# Mutating a minibinder against a DUF2867 protein

The binder covers a helical surface of a DUF2867 domain-containing protein from Pseudomonadota, where leucines and other nonpolar side chains lie among charged and polar ones.

Target sequence: MSLLDTFLPRHQFSEMHRIRIAAAPGRVLDVVPQLDVADFPLAKLFLHLRALPARVAAWAGANTSARRVDATFGLHDFTVLGRDGDRECAFGLVGRFWEPTGGLIRVAADDFHGFSEPGVAKLVMTFIAEPDDAGTLLTTRTCVHCPDEATRRRFAPYWYLIRVPSGLIRRMLLQRIRQLAEAHA

Starting binder, 67 residues: DEEEELEEILELFFEALEEIDDEEEREVLIFYFALYLLAAANSDGPGAKKFAEALIEFLKRYYERNR

A model of the two together, with the target as the first chain:
Amino acid sequence: MSLLDTFLPRHQFSEMHRIRIAAAPGRVLDVVPQLDVADFPLAKLFLHLRALPARVAAWAGANTSARRVDATFGLHDFTVLGRDGDRECAFGLVGRFWEPTGGLIRVAADDFHGFSEPGVAKLVMTFIAEPDDAGTLLTTRTCVHCPDEATRRRFAPYWYLIRVPSGLIRRMLLQRIRQLAEAHA
Amino acid sequence: DEEEELEEILELFFEALEEIDDEEEREVLIFYFALYLLAAANSDGPGAKKFAEALIEFLKRYYERNR
Repeated sequence: MSLLDTFLPRHQFSEMHRIRIAAAPGRVLDVVPQLDVADFPLAKLFLHLRALPARVAAWAGANTSARRVDATFGLHDFTVLGRDGDRECAFGLVGRFWEPTGGLIRVAADDFHGFSEPGVAKLVMTFIAEPDDAGTLLTTRTCVHCPDEATRRRFAPYWYLIRVPSGLIRRMLLQRIRQLAEAHA
Repeated sequence: DEEEELEEILELFFEALEEIDDEEEREVLIFYFALYLLAAANSDGPGAKKFAEALIEFLKRYYERNR
């Protein structure tokens, strides 16, 4: 049973990306938690674009609570759900992702599977390392579970809006993992 | 201030564009960013004029880089 199946047995939304890496599976998975998303101009750009409508409203005096985007969001904001040897590692988020602030709710790994609240989605991001002749075939999956139809209807437009930026960011993320794993192999 | 934030976003866009090797992915990012700015500029929301100004500056810089 995969970590994904353990922590998120049902989900309505998923995406998947792959890359081949010339390094051992264990080395590849060791690199994943070392990633610093703040170093990715593309990720910074989309974080700023996500917040920009609220920032513009604050400039016009409509919303004094809006804050400048802090582009430090990364894997350190995820709950570490676990690692299964050299085969898989998984990270989780809980929140109202369609909201401008992301609406993140901190949930401990032990509470993640059982967590369910109307209006709140759960996300699992996994990295699956499969050995091959040249090293590793690394697959990343991002899966989202909505606890009810109302939540799914609120989340779905957001999911489809972010298909392009999410896909670009995931491909760059995998390329960075490859660069780091192969440099230290 | 407002001008600094818009400048940071434009700089991030061109930095992100340079990090993408694949031509098709570069075109996708360009169209997505332009459509974002246009949709925001064409909205009834606060700051639509600022989004329109950002779109004009984006097009100017993009044209200059591709002369």

The binder's first helix runs along the target from P41 to W59, while its second reaches target residues L42, F46, L49 and the stretch from V164 to R171. Every structure and outcome here is computed by a predictive model, not measured. Each trial mutates the parent, meaning the best binder up to that point.

## L29E

Q: What happens with L29E, in the binder's second helix?

A: It ranks lower, and the parent stays. L29 rests against the target's L42, F46 and L168, whereas the glutamate variant has no reliable pose. Burying a charge among these oily side chains is probably costly.

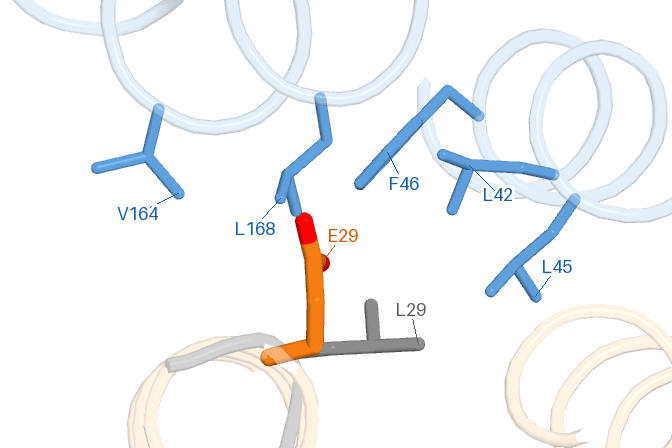
L29E, overlaid on the parent's pose, with the old side chain gray, the new one orange and target residues L42, L45, F46, V164 and L168 blue. The close-ups each come from a single predicted structure, whose polar contacts are dashed; only those that persist from model to model count as bonds in the text.

## E8K

Q: How does E8K, a charge reversal in the first helix, fare?

A: The ranking is essentially unchanged, so it is not adopted. Lysine keeps the contact with the target's H48 but loses the salt bridge to target R68. A new hydrogen bond from binder E5 to H48 may compensate.

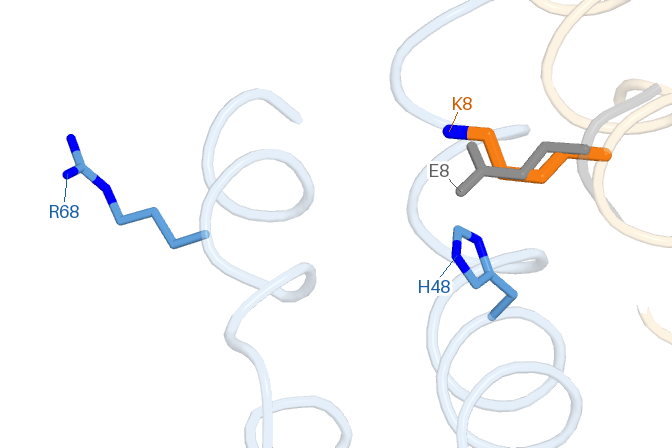
E8K with target residues H48 and R68.

## L12F

Q: What does L12F do in the first helix?

A: It is predicted to weaken binding and is dropped. L12 fits against the target's K44, L45 and H48, but the phenylalanine variant cannot be placed with confidence. Although still hydrophobic, a rigid ring may suit this space poorly.

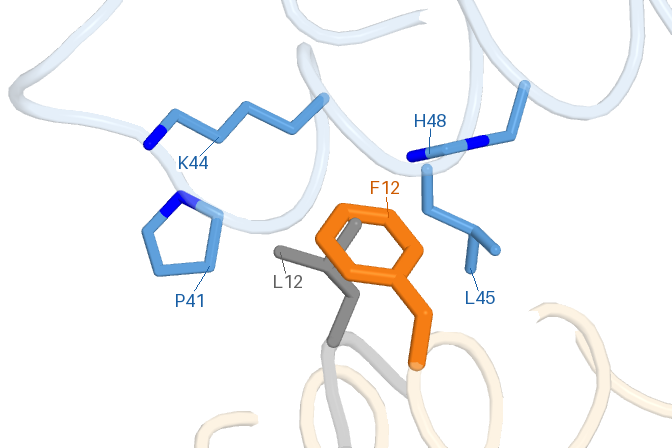
L12F with target residues P41, K44, L45 and H48.

## E2M/E25D

Q: What comes of E2M/E25D, in the first and second helices?

A: The pair ranks higher and becomes the parent. E2 touches the target's W59, and the nonpolar methionine reaches V56 as well. The shorter D25 keeps both the contact with target L168 and the salt bridge to R171. Elsewhere, binder A40 meets target L52, while binder Y36 loses a hydrogen bond to the backbone of target L49. Extra hydrophobic contact could explain the result, but neither mutation is tested alone.

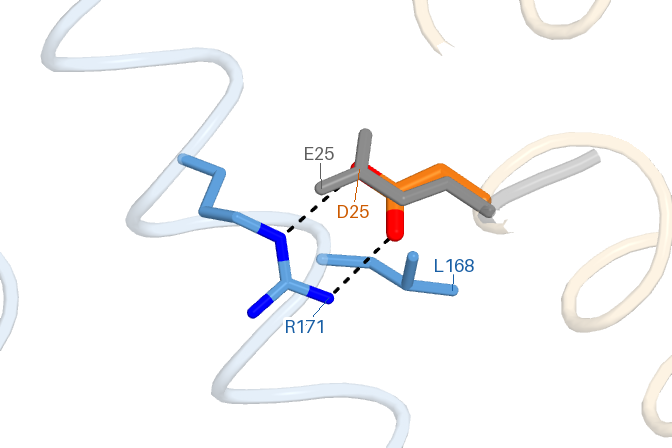
E25D with target residues L168 and R171.

## L12W

Q: How does the new parent respond to L12W?

A: The predicted loss is large, and leucine stays. In this parent L12 lies against the target's P41, K44 and L45; with tryptophan, no dependable pose emerges. Together with L12F, this suggests too little room for an aromatic ring.

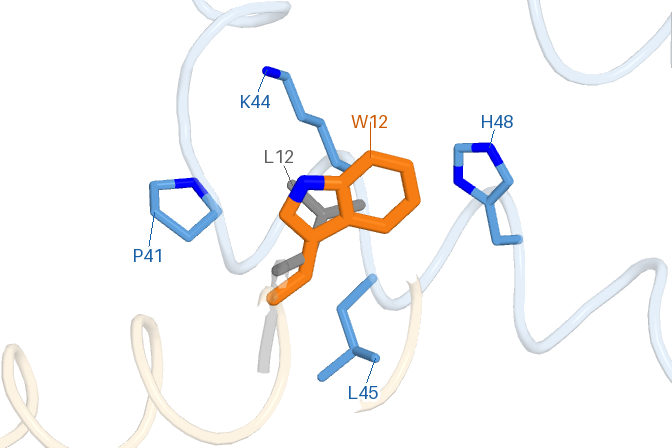
L12W with target residues P41, K44, L45 and H48.

## F13Q/D25E

Q: What follows from F13Q/D25E, again one mutation in each of those helices?

A: The variant ranks far lower and is discarded. In the parent, F13 covers the target's L45 and D25 pairs with target R171, but the variant's placement is uncertain. Because the starting design accommodates E25, suspicion falls on exchanging a hydrophobic ring for polar glutamine, though this is not isolated.

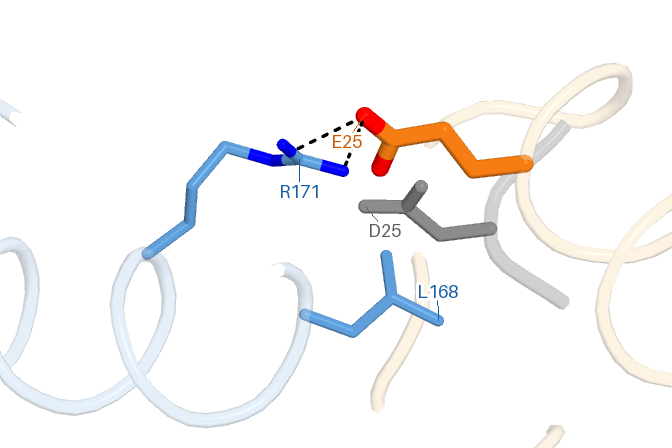
D25E with target residues L168 and R171.

## I9R/D44F

Q: What about I9R/D44F, in the first helix and a loop?

A: The modelled interface deteriorates sharply, and both are dropped. I9 sits against the target's H48 and L52, while D44 only grazes target A57. The variant has no trustworthy pose. A long, charged arginine seems ill suited to isoleucine's place, but the new loop phenylalanine may also contribute.

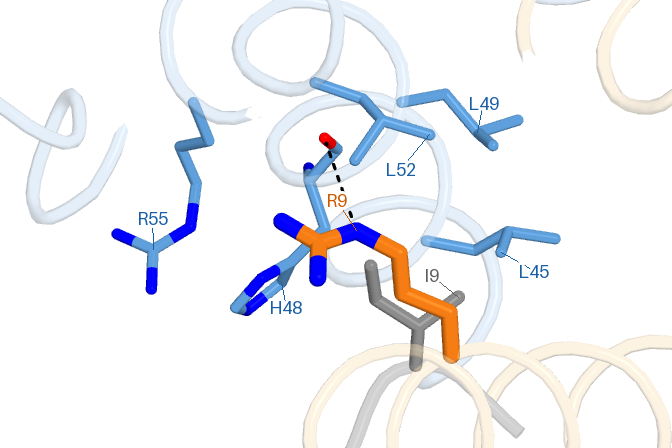
I9R with target residues L45, H48, L49, L52 and R55.

## E5D/L29Q

Q: Where does E5D/L29Q, in the first and second helices, leave the design?

A: It is predicted to bind much worse and is set aside. E5 forms a salt bridge with the target's R55, and L29 contacts target L42 and F46; the variant finds no convincing pose. Aspartate shortens the acid's reach, and glutamine brings polarity to a hydrophobic site, as L29E does. Either could be responsible.

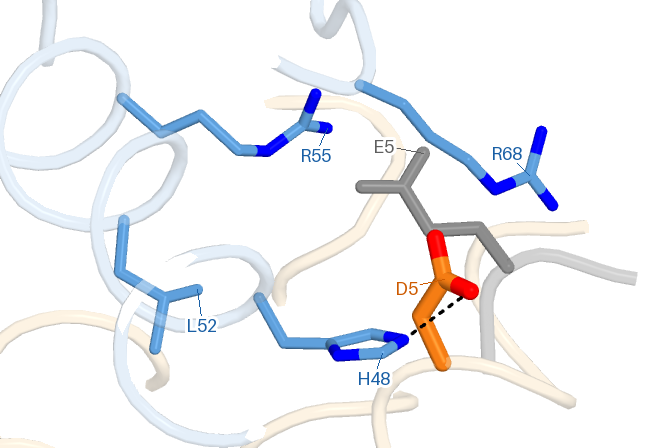
E5D with target residues H48, L52, R55 and R68.

## I20F

Q: What is the effect of I20F, in the loop after the first helix?

A: The modelled interface improves, and F20 is carried forward. Isoleucine makes no consistent contact, whereas phenylalanine reaches the target's L42, L168 and M172. The backbones of binder E19 and D21 also gain hydrogen bonds to target Q175, although binder D25 loses touch with target L168. The ring appears to fill a hydrophobic patch and help seat the loop.

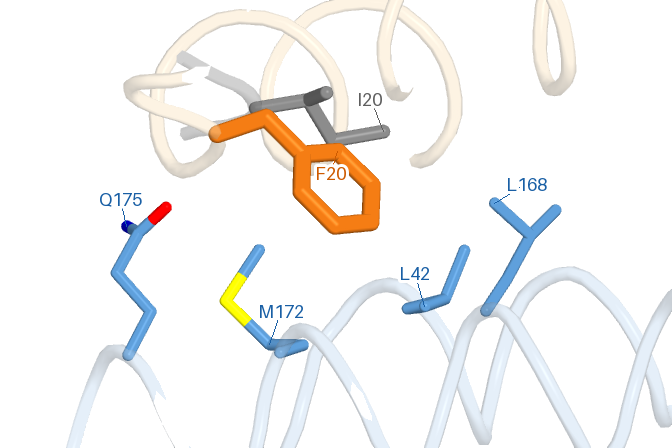
I20F with target residues L42, L168, M172 and Q175.

## E19P

Q: How does E19P, at the end of the first helix, turn out?

A: It ranks far below the parent and is not kept. E19 touches the target's P41 and M172, forms a salt bridge with R176 and hydrogen-bonds through its backbone to Q175. The proline variant cannot be positioned reliably. Proline removes the charge and constrains the backbone, which plausibly upsets these interactions.

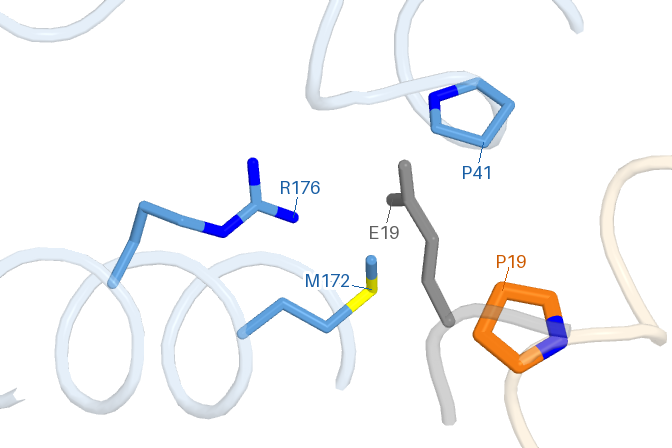
E19P with target residues P41, M172 and R176.

## V28E

Q: What does V28E change in the second helix?

A: It brings a large predicted gain and joins the parent. Valine touches the target's L168; glutamate keeps that contact, adds V164 and forms a salt bridge with R171, which binder D22 gives up. Binder E5 and I9 also gain contacts with target L52 and L45, respectively. Glutamate likely suits this border because its methylene groups can lie on nonpolar residues while its tip reaches the arginine.

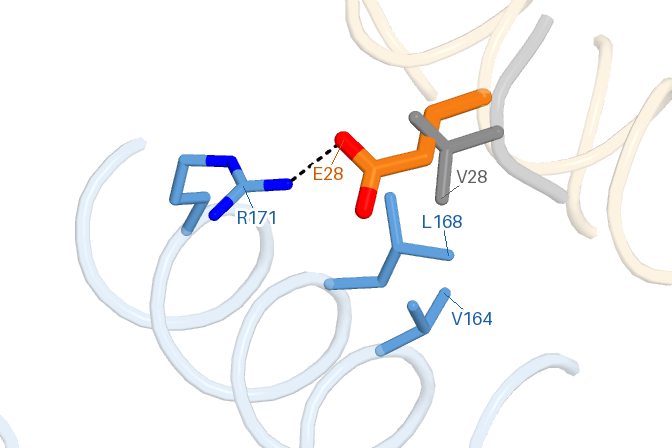
V28E with target residues V164, L168 and R171.

## A16R

Q: What results from A16R, in the first helix?

A: Binding is predicted to weaken greatly, and alanine stays. A16 nestles against the target's P41 and L42, while the arginine variant settles into no reliable pose. This close, nonpolar approach probably cannot hold a long, charged side chain.

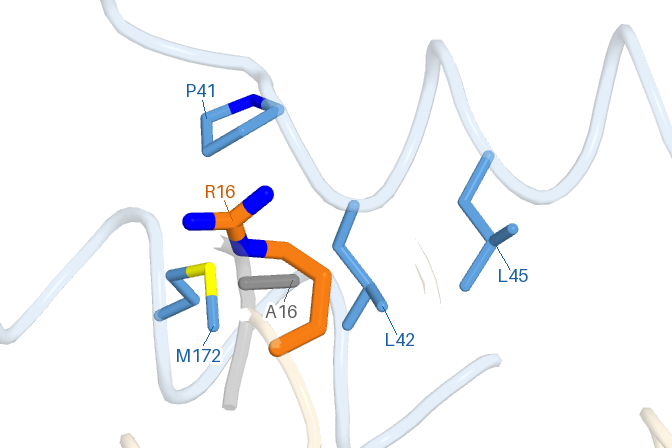
A16R with target residues P41, L42, L45 and M172.

## Y32I

Q: How does Y32I, in the second helix, compare with the parent?

A: A predicted loss results, so tyrosine stays. Y32 spans the target's F46, V164 and P165, while isoleucine misses P165. Binder I9 also slips away from target L45 and L49, despite new contacts elsewhere. The shorter, branched side chain seems to cover this surface less well.

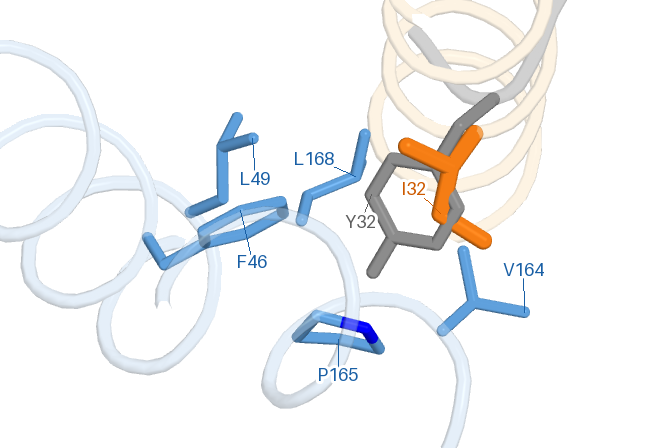
Y32I with target residues F46, L49, V164, P165 and L168.

## D22Y/L29V

Q: What happens with D22Y/L29V, in a loop and the second helix?

A: The pair ranks far lower and is dropped. D22 only brushes the target's Q175, and tyrosine does little more, skimming Q175 and R178. Valine keeps L29's contacts with target L42 and L168 but loses F46. Binder M2, E5 and I9 also shed contacts, though others appear. Valine may be too short for this hydrophobic site, but tyrosine's part cannot be separated out.

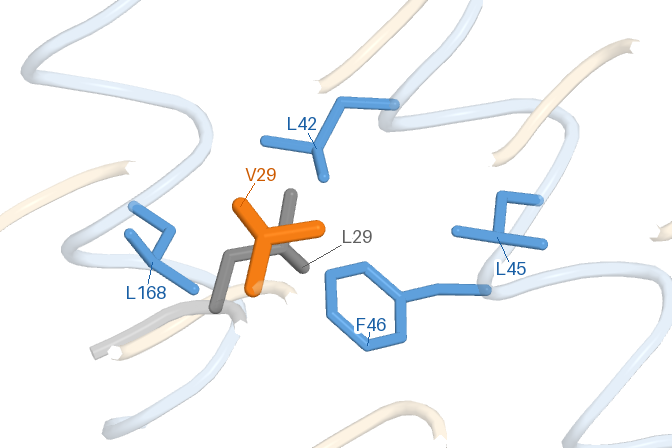
L29V with target residues L42, L45, F46 and L168.

## Y32F

Q: What does removing the hydroxyl with Y32F do?

A: The variant is predicted to bind worse and is not adopted. Phenylalanine touches the same target residues as tyrosine: F46, V164 and P165. Farther away, binder E5 loses target L52 and binder P46 loses target V56. Both replacements at this position lack the hydroxyl, so it may matter, but the local contacts do not show why.

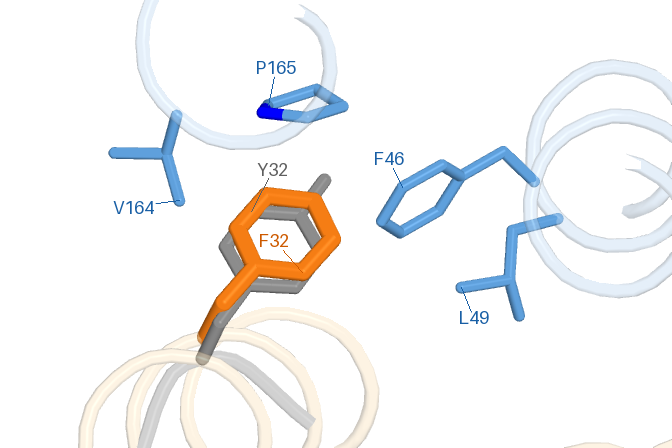
Y32F with target residues F46, L49, V164 and P165.

## E8K

Q: How does E8K fare in the current parent?

A: This time it ranks lower, and glutamate stays. E8 now lies against the target's H48 and hydrogen-bonds to it, whereas lysine hardly reaches it. Binder E5, I9 and P46 lose contacts, while binder K50 and A54 meet target W59. The hydrogen bond, absent from the starting design, may explain why a once neutral mutation now has a cost.

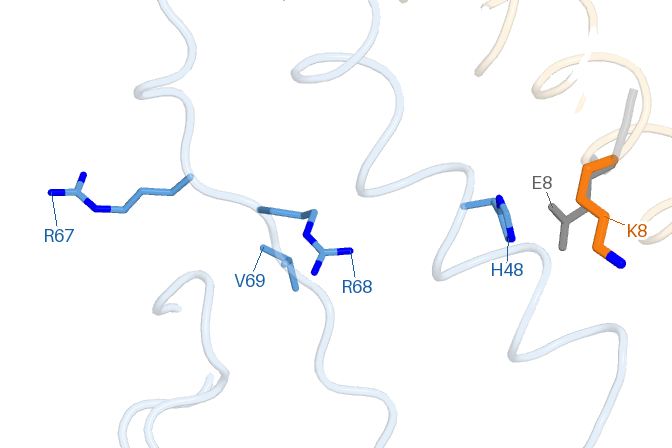
E8K with target residues H48, R67, R68 and V69.

## E8Q/E15I

Q: What comes of E8Q/E15I, both in the first helix?

A: The modelled interface deteriorates, and neither is kept. Glutamine still touches the target's H48 but lacks E8's hydrogen bond, while isoleucine contacts target P41 just as E15 does. Binder I9 also loses target L45 and L49. The missing hydrogen bond echoes the previous trial, although E15I could share the responsibility.

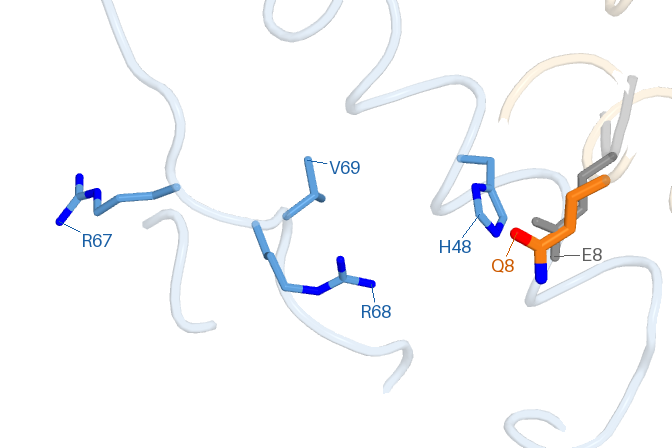
E8Q with target residues H48, R67, R68 and V69.

## D1L

Q: What is the effect of D1L, at the binder's N-terminus?

A: It is a predicted loss, so aspartate stays. Both side chains only graze the target's W59, and the contacts do not account for the difference.

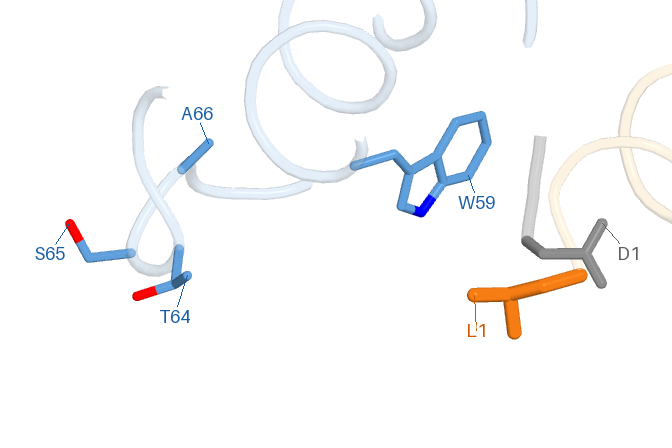
D1L with target residues W59, T64, S65 and A66.

## The resulting design

The best design is the parent from the V28E trial, carrying E2M/I20F/E25D/V28E. It ranks far higher than the start, and its interface is predicted with confidence.

Final binder: DMEEELEEILELFFEALEEFDDEEDREELIFYFALYLLAAANSDGPGAKKFAEALIEFLKRYYERNR

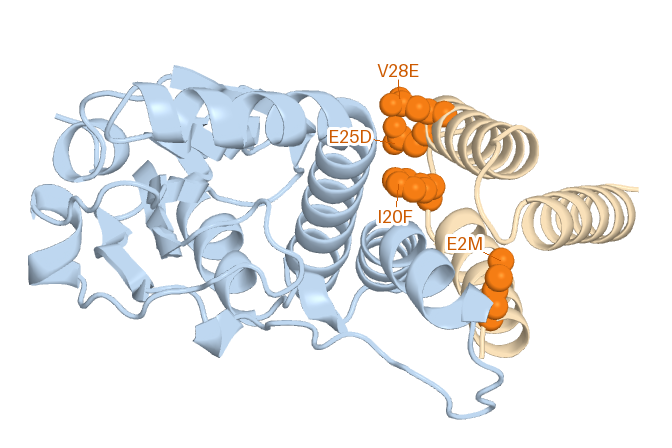
The final complex, with the target pale blue, the binder pale orange and the side chains that differ from the start as orange spheres.

## What this target wants from a binder

The predictions favor a hydrophobic center with closely matched side chains. Binder I9, L12, F13 and A16 cover the target from P41 to L49, with leucine preferred to aromatic rings at 12 and alanine to arginine at 16. Binder F20 and L29 fill the patch around target L42 and L168, and tyrosine at 32 ranks above isoleucine or phenylalanine against target F46, V164 and P165. Binder M2 extends the nonpolar contact to target V56, though its own contribution is not isolated.

Around that center, the predictions favor acids that reach polar partners. Binder E28 and D25 pair with target R171, E19 with target R176, E5 with target R55, and E8 with target H48. Of these, V28E gives the clearest predicted gain.

The changes to avoid, by these predictions, are a charge at 29, extra bulk at 12 or 16, proline at 19 and lysine at 8 once glutamate there bonds to target H48. Paired mutations also cast doubt on polar or charged residues at 9 and 13, and on shorter side chains at 5 and 29.